# A minibinder against MoaB, swap by swap

Our target is molybdenum cofactor biosynthesis protein MoaB, from the TACK group.

Target sequence: MPHETPNVEPVFAVLVTSDSRFEALLEGARYEDESGKLAREALGEAGFRVLGPVLLPNDELTIMGVASYIAERGLANSILIVGGTGASPRDVSSDAVEEMCDRLLPGFGEAFRALTREEDVAKSVLTRATAGTLGDAVIFAVPGNPSAVELAVKRIIAPVIRHLLGELNR

Starting binder: MEKLSEDELRERDEEFLELLFEVNEELRKKGKKSGKKKLRKQWYISIANIFEYGDEGDKKFSKRTKKIAKKLEKKLKK

The predicted pose of the binder on its target:
Amino acid sequence: MPHETPNVEPVFAVLVTSDSRFEALLEGARYEDESGKLAREALGEAGFRVLGPVLLPNDELTIMGVASYIAERGLANSILIVGGTGASPRDVSSDAVEEMCDRLLPGFGEAFRALTREEDVAKSVLTRATAGTLGDAVIFAVPGNPSAVELAVKRIIAPVIRHLLGELNR
Amino acid sequence: MEKLSEDELRERDEEFLELLFEVNEELRKKGKKSGKKKLRKQWYISIANIFEYGDEGDKKFSKRTKKIAKKLEKKLKK
């Protein structure tokens, strides 16, 4: 008989990273949070409990600190960072995941880029979308546009997250 | 230090995300009255305080997370 994987219910926290939206916040302006709202909606439609979204600046240390807090205190076992995965020096979410995680899951980025390539080769080349594990939590960083969020959640994260969390709790 | 029940610890931890949201909303309200540099500094002060609050009690952060929190505090002194 195969070994059984523990049944771990996913709880997501959504973090949105955007310097332009953070600057708007500091100016007292409202901003559209289409991608954060979509992430929450897509995860909720898949049947997962979702916390957030919460807006952060594009600051690697802040992203690492907030994500580590959430994971270590058990507030969520799955963290979705929306934004900061491009090629710009200001895109630091992928760097934060790579630095903070115990192990990287290169298959996530590979799957994301393969699916993105079907629609747009240039977007596939330019994204550094990635995932990793920290303790028994999983952390994903995906591009900030709505179509990328929908792709990552519906085509990759939702189908695999229960099995993945089960594997981390063996 | 008073030992919190599991329910009280859970409520404290759930406050973290609410506190982050509230910090953002409070700064938005001030954004038409104060300069961005001052508000950015206040944001980092608030985040550091939340980390300090979360490090108290029966559950402690790992060495990695404490190191990150200390680095965040150093940004506040500049």

Every structure here, and the effect of every swap, comes from computational prediction rather than measurement.

## Helix 2 and the helices on either side

We begin with tyrosine in place of the binder's Phe51, which in the starting design, our reference, rests against target Gly65, Val66 and Tyr69. When this swap enters helix 2, the predicted complex is far weaker. No reliable pose emerges, but the added hydroxyl may be costly to bury against this largely nonpolar patch.

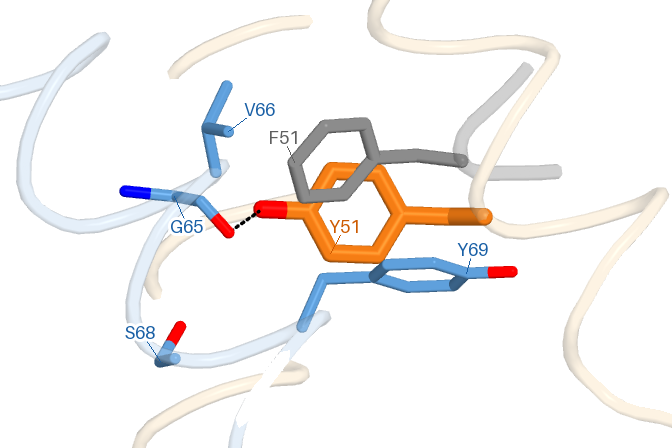
Tyrosine in place of Phe51, with the old side chain gray, the new one orange, and target Gly65, Val66, Ser68 and Tyr69 blue. Each close-up shows one of several predicted models, with close polar atoms joined by dashes; the text follows the consensus of the predictions, so the two can differ.

Next come phenylalanine in place of Trp43 and aspartate in place of Leu72. The tryptophan, on helix 2, touches target Phe22, Leu56, Pro57 and Thr62; the leucine, on helix 3, touches target Leu61. Computed for this pair: far weaker binding. The binder's placement becomes uncertain. A charge beside Leu61 could be unfavorable, but either swap may be responsible.

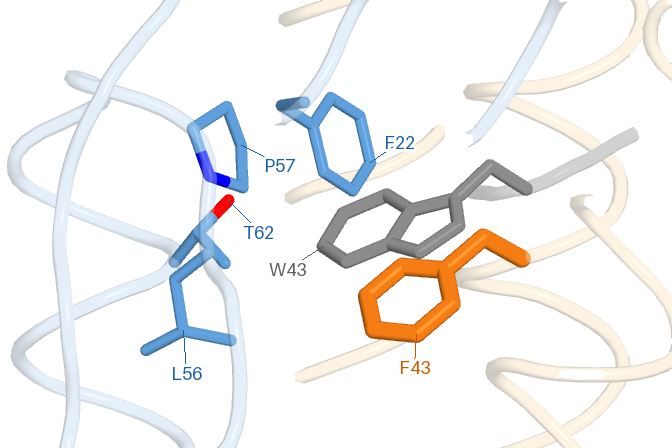
Phenylalanine in place of Trp43, near target Phe22, Leu56, Pro57 and Thr62.

Now we log leucine in place of Arg28 and isoleucine in place of Thr65. The arginine, on helix 1, meets target Gly28; the threonine, on helix 3, touches target Ser68 and hydrogen-bonds to Glu72. Predicted affinity: much worse. There is no dependable structure to inspect, though isoleucine's inability to make that hydrogen bond may contribute.

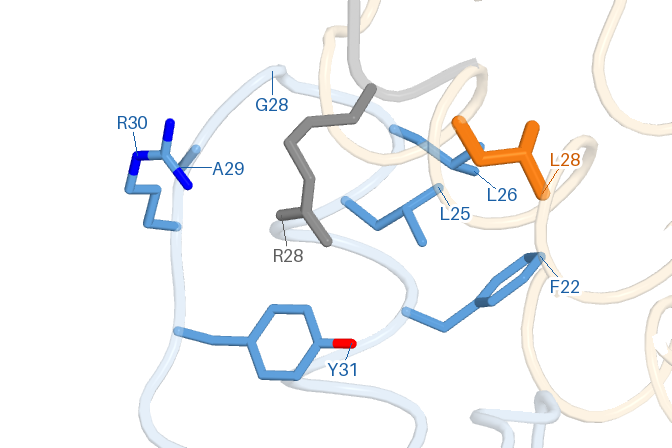
Leucine in place of Arg28, laid onto the reference pose near target Leu25, Gly28 and Arg30.

Take phenylalanine in place of Arg64, a helix 3 residue salt-bridged to target Asp102. With this swap, the modelled complex is about as tight, and the reference stays. The ring finds no lasting partner, while binder Asp13 gains a hydrogen bond to target Tyr69. That salt bridge appears dispensable.

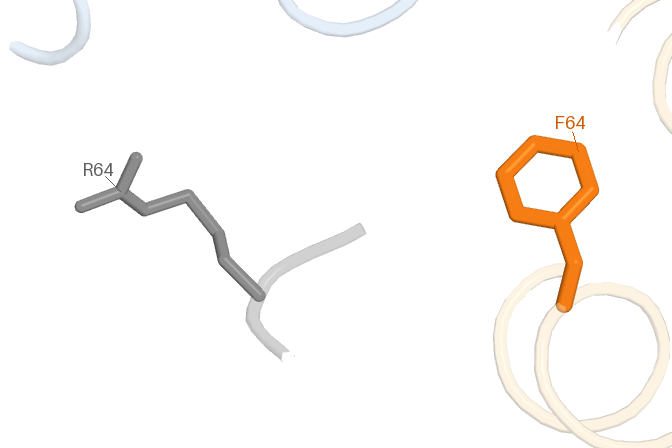
Phenylalanine in place of Arg64, with the old binder laid onto the new pose.

This design has glutamate in place of Arg28, beside target Gly28, and tyrosine in place of Leu39, which reaches from helix 2 to target Leu26. Computed binding is far weaker, with no trustworthy pose to explain why. Both designs that replace Arg28 fare badly, which suggests it matters, but neither changes it alone.

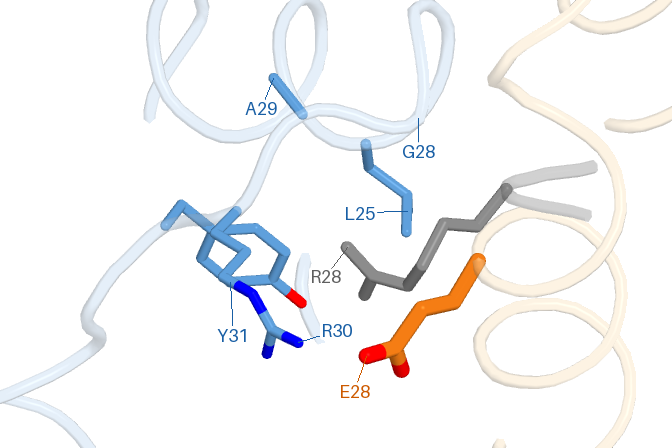
Glutamate in place of Arg28, near target Leu25, Gly28 and Arg30.

## The two ends of helix 1

We log tyrosine in place of Arg10, which has no steady partner, and glycine in place of Asp13, which lies against target Leu75. Predicted affinity improves, and both swaps enter the reference. Tyr10 covers target Val11, Arg49 and Leu51, Gly13 only grazes the target, and binder Asp7 gains a salt bridge to target Arg49. The ring plausibly buries more surface while glycine makes room, although we cannot divide the credit.

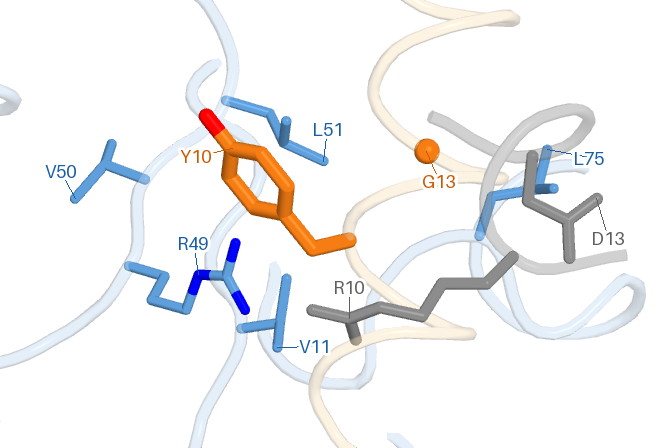
Tyrosine and glycine in place of Arg10 and Asp13, with the old binder laid onto the new pose, near target Val11, Arg49, Leu51 and Leu75.

Toward the helix's other end, consider isoleucine in place of Leu27, which just brushes target Leu25. When it is introduced, the predicted complex is tighter, so we carry it forward. Ile27 settles against target Leu26; perhaps its different branching fits this hydrophobic spot better.

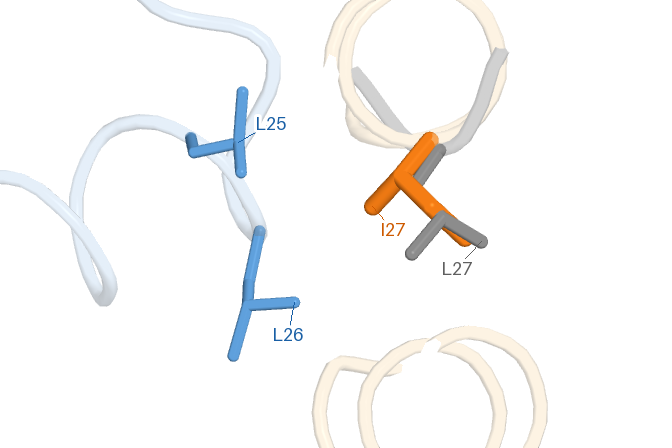
Isoleucine in place of Leu27, beside target Leu25 and Leu26.

## Across the three helices

Back on helix 3, we have tyrosine in place of Leu72, the neighbor of target Leu61. Computed for this swap: essentially unaltered binding, so leucine stays. The tyrosine touches and hydrogen-bonds to target Thr62 instead, apparently an even trade.

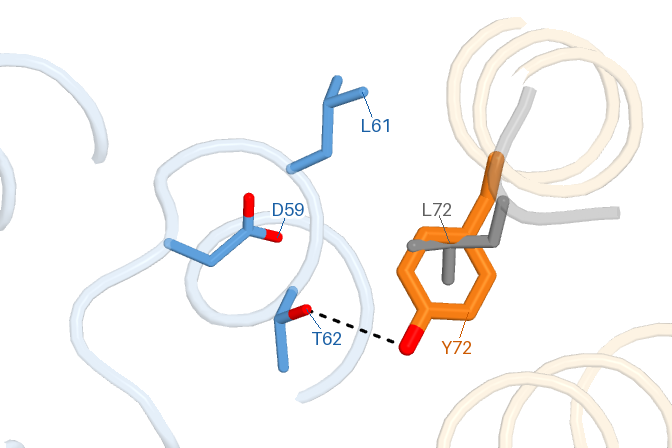
Tyrosine in place of Leu72, near target Asp59, Leu61 and Thr62.

Our next entry is phenylalanine in place of Leu20, where helix 1 meets target Val54. Predicted affinity: worse. The ring reaches target Val54, Leu56 and Val66, but binder Leu4 and Glu6 lose contacts, including a salt bridge to target Arg49. Extra bulk here may shift the helix, so more local contact need not help.

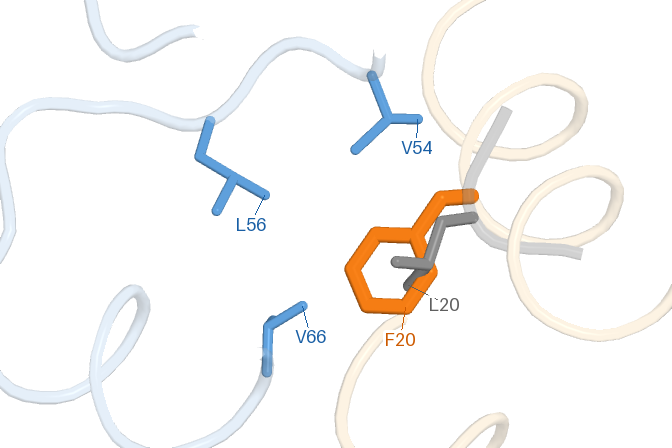
Phenylalanine in place of Leu20, near target Val54, Leu56 and Val66.

What about histidine in place of Trp43, the helix 2 ring that started against target Phe22, Leu56, Pro57 and Thr62? With it, the modelled complex is tighter, and this becomes the reference. His43 keeps Phe22 and Pro57, while binder Tyr10 gains a hydrogen bond to the backbone of target Val50. A smaller ring may let the binder seat itself better.

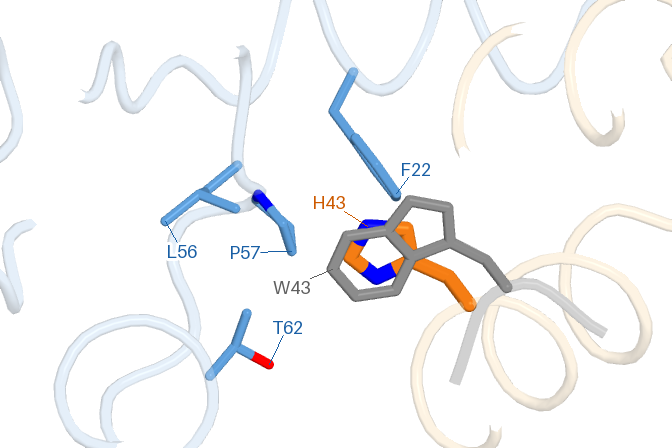
Histidine in place of Trp43, near target Phe22, Leu56, Pro57 and Thr62.

Now we pair methionine in place of Tyr10 with alanine in place of Ile68. The tyrosine contacts target Val11, Arg49, Val50 and Leu51; the isoleucine, on helix 3, contacts target Met64. Binding is computed to be weaker. Met10 loses Val50 and its backbone hydrogen bond, and Ala68 scarcely reaches target Gly65. Either loss could explain the decline.

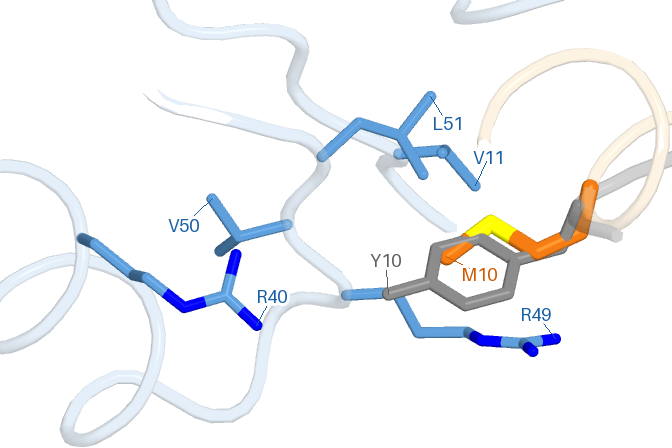
Methionine in place of Tyr10, near target Val11, Arg49, Val50 and Leu51.

We log glutamine in place of Thr65, helix 3's hydrogen-bond partner for target Glu72. Expected affinity worsens. Glutamine bonds instead to target Ser68 and the Gly65 backbone, while binder Tyr10 loses its hold on target Val50. The short threonine probably suits this spacing better.

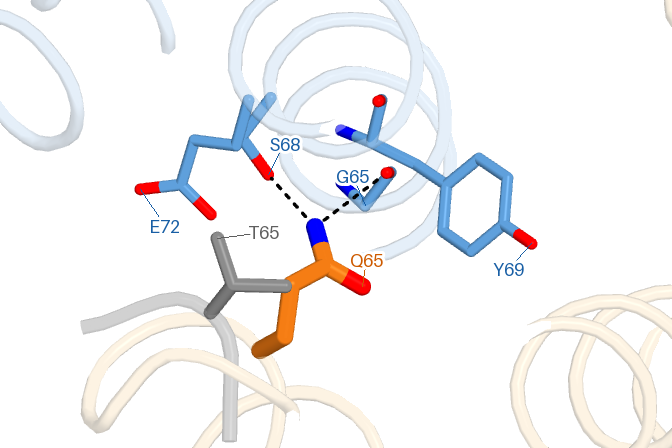
Glutamine in place of Thr65, near target Gly65, Ser68, Tyr69 and Glu72.

## The loops and the first two helices

Here we have glutamate in place of Asp7, which links helix 1 to target Arg49, and histidine in place of Gly57, a loop residue with no stable target contact. When both are introduced, the predicted complex is weaker. Glu7 keeps the salt bridge and His57 finds no partner, so their own contacts do not explain it. Elsewhere, binder Ile47 and Ile50 lose touch with target Val66.

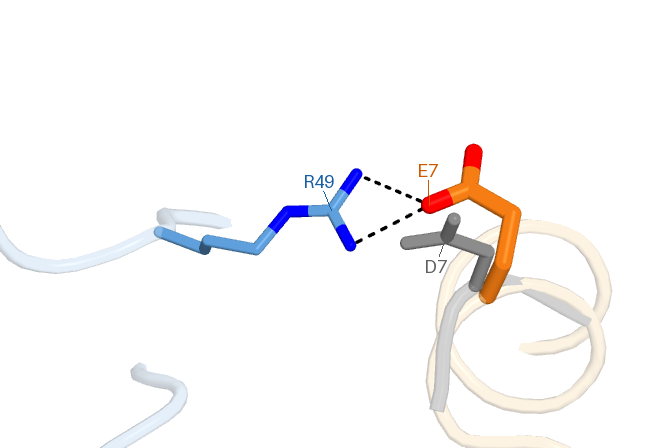
Glutamate in place of Asp7, beside target Arg49.

Consider leucine in place of Phe16, a helix 1 ring lying against target Tyr69, Ile70 and Leu75. Computed for leucine: weaker binding. It no longer reaches Leu75, and binder Asp7 and Tyr10 lose their contacts with target Arg49. The full ring seems to help position this helix.

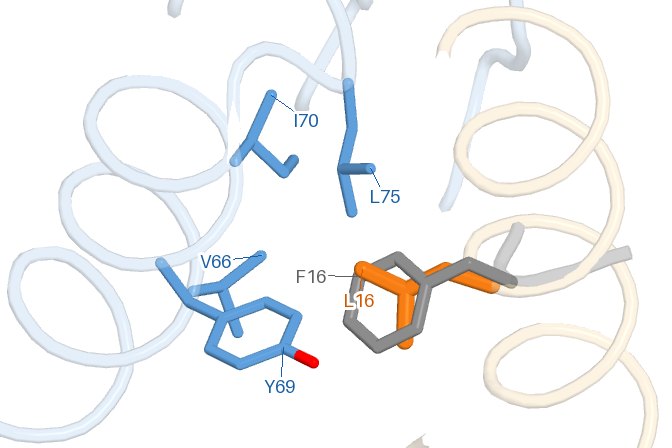
Leucine in place of Phe16, near target Tyr69, Ile70 and Leu75.

Now we log glutamate in place of Asp7 alone, again opposite target Arg49. Predicted affinity is roughly maintained, and the reference keeps aspartate. Either acid makes the salt bridge. That points to histidine as the likely problem in the earlier pair, perhaps because the loop needs glycine's flexibility.

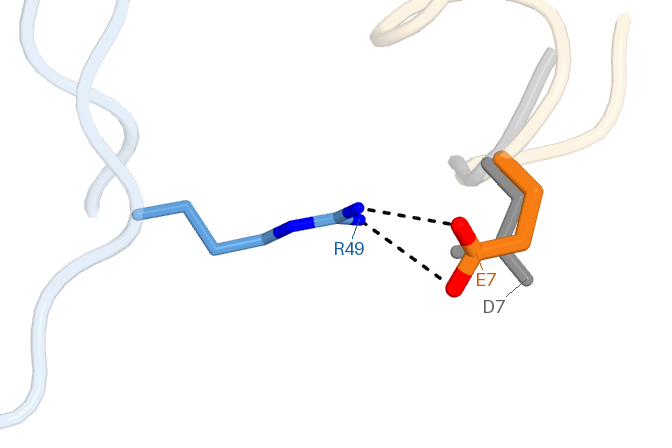
Glutamate in place of Asp7, facing target Arg49.

This design combines lysine in place of Phe16 with tyrosine in place of His43. The phenylalanine touches target Tyr69, Ile70 and Leu75, and the histidine touches target Phe22 and Pro57. With both swaps, the modelled complex is weaker. Lys16 retains only Tyr69, while Tyr43 adds target Thr62. Lost hydrophobic contact at 16 and extra bulk at 43 both fit the earlier single swaps.

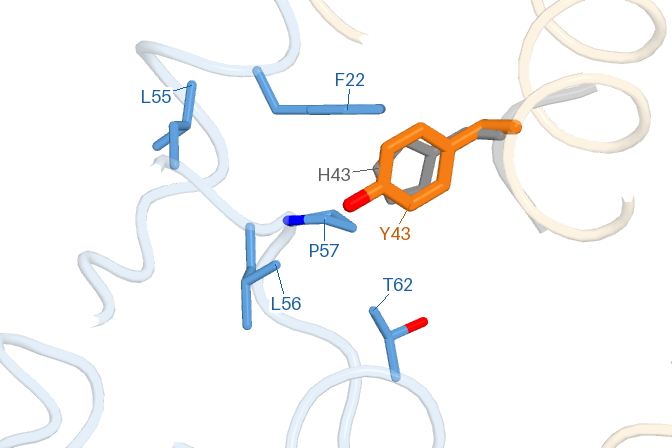
Tyrosine in place of His43, near target Phe22, Pro57 and Thr62.

Take glycine in place of Lys32, a loop residue skimming target Glu27 and Gly28, with leucine in place of Ile47, which sets helix 2 against target Thr62 and Val66. Computed binding is weaker. Gly32 makes a backbone-to-backbone hydrogen bond with target Leu26, but Leu47 loses Val66. Poorer packing may outweigh the new bond, though neither swap is tested alone.

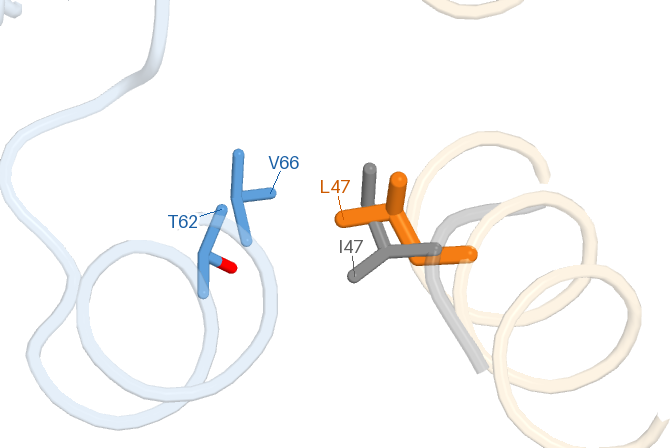
Leucine in place of Ile47, near target Thr62 and Val66.

## The whole interface

The best design carries Tyr10, Gly13, Ile27 and His43. Its interface is confidently modelled, and its predicted binding is far better than the starting design's.

Final sequence: MEKLSEDELYERGEEFLELLFEVNEEIRKKGKKSGKKKLRKQHYISIANIFEYGDEGDKKFSKRTKKIAKKLEKKLKK

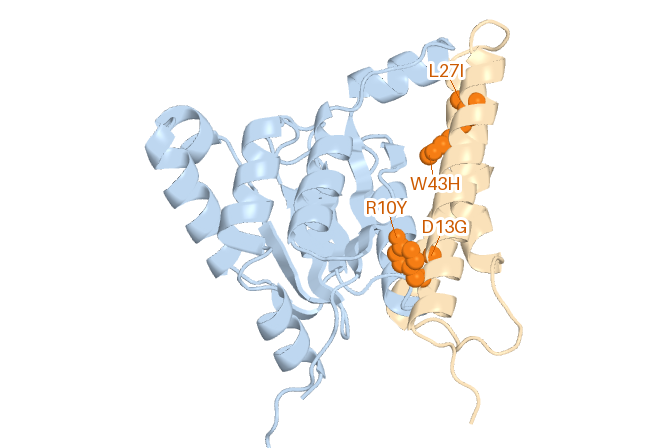
The final complex, with the target pale blue, the binder pale orange, and side chains that differ from the start as orange spheres.

So what does MoaB want from a binder? On helix 1, the predictions favor tyrosine at 10 against the target strand around Val50, together with glycine at 13. They favor phenylalanine at 16, leucine at 20 and isoleucine at 27 for hydrophobic packing, and accept either acid at 7. On helix 2, they favor a compact histidine at 43, phenylalanine at 51 and, less certainly, isoleucine at 47. On helix 3, they favor a short hydrogen-bonding threonine at 65, facing target Glu72, while positions 64 and 72 each tolerate an aromatic swap.

They argue against a hydroxyl on the ring at 51, losing the ring at 16, and larger side chains at 20, 43 or 65. Replacing binder Arg28 or Gly57 also looks risky, although that evidence comes from paired swaps.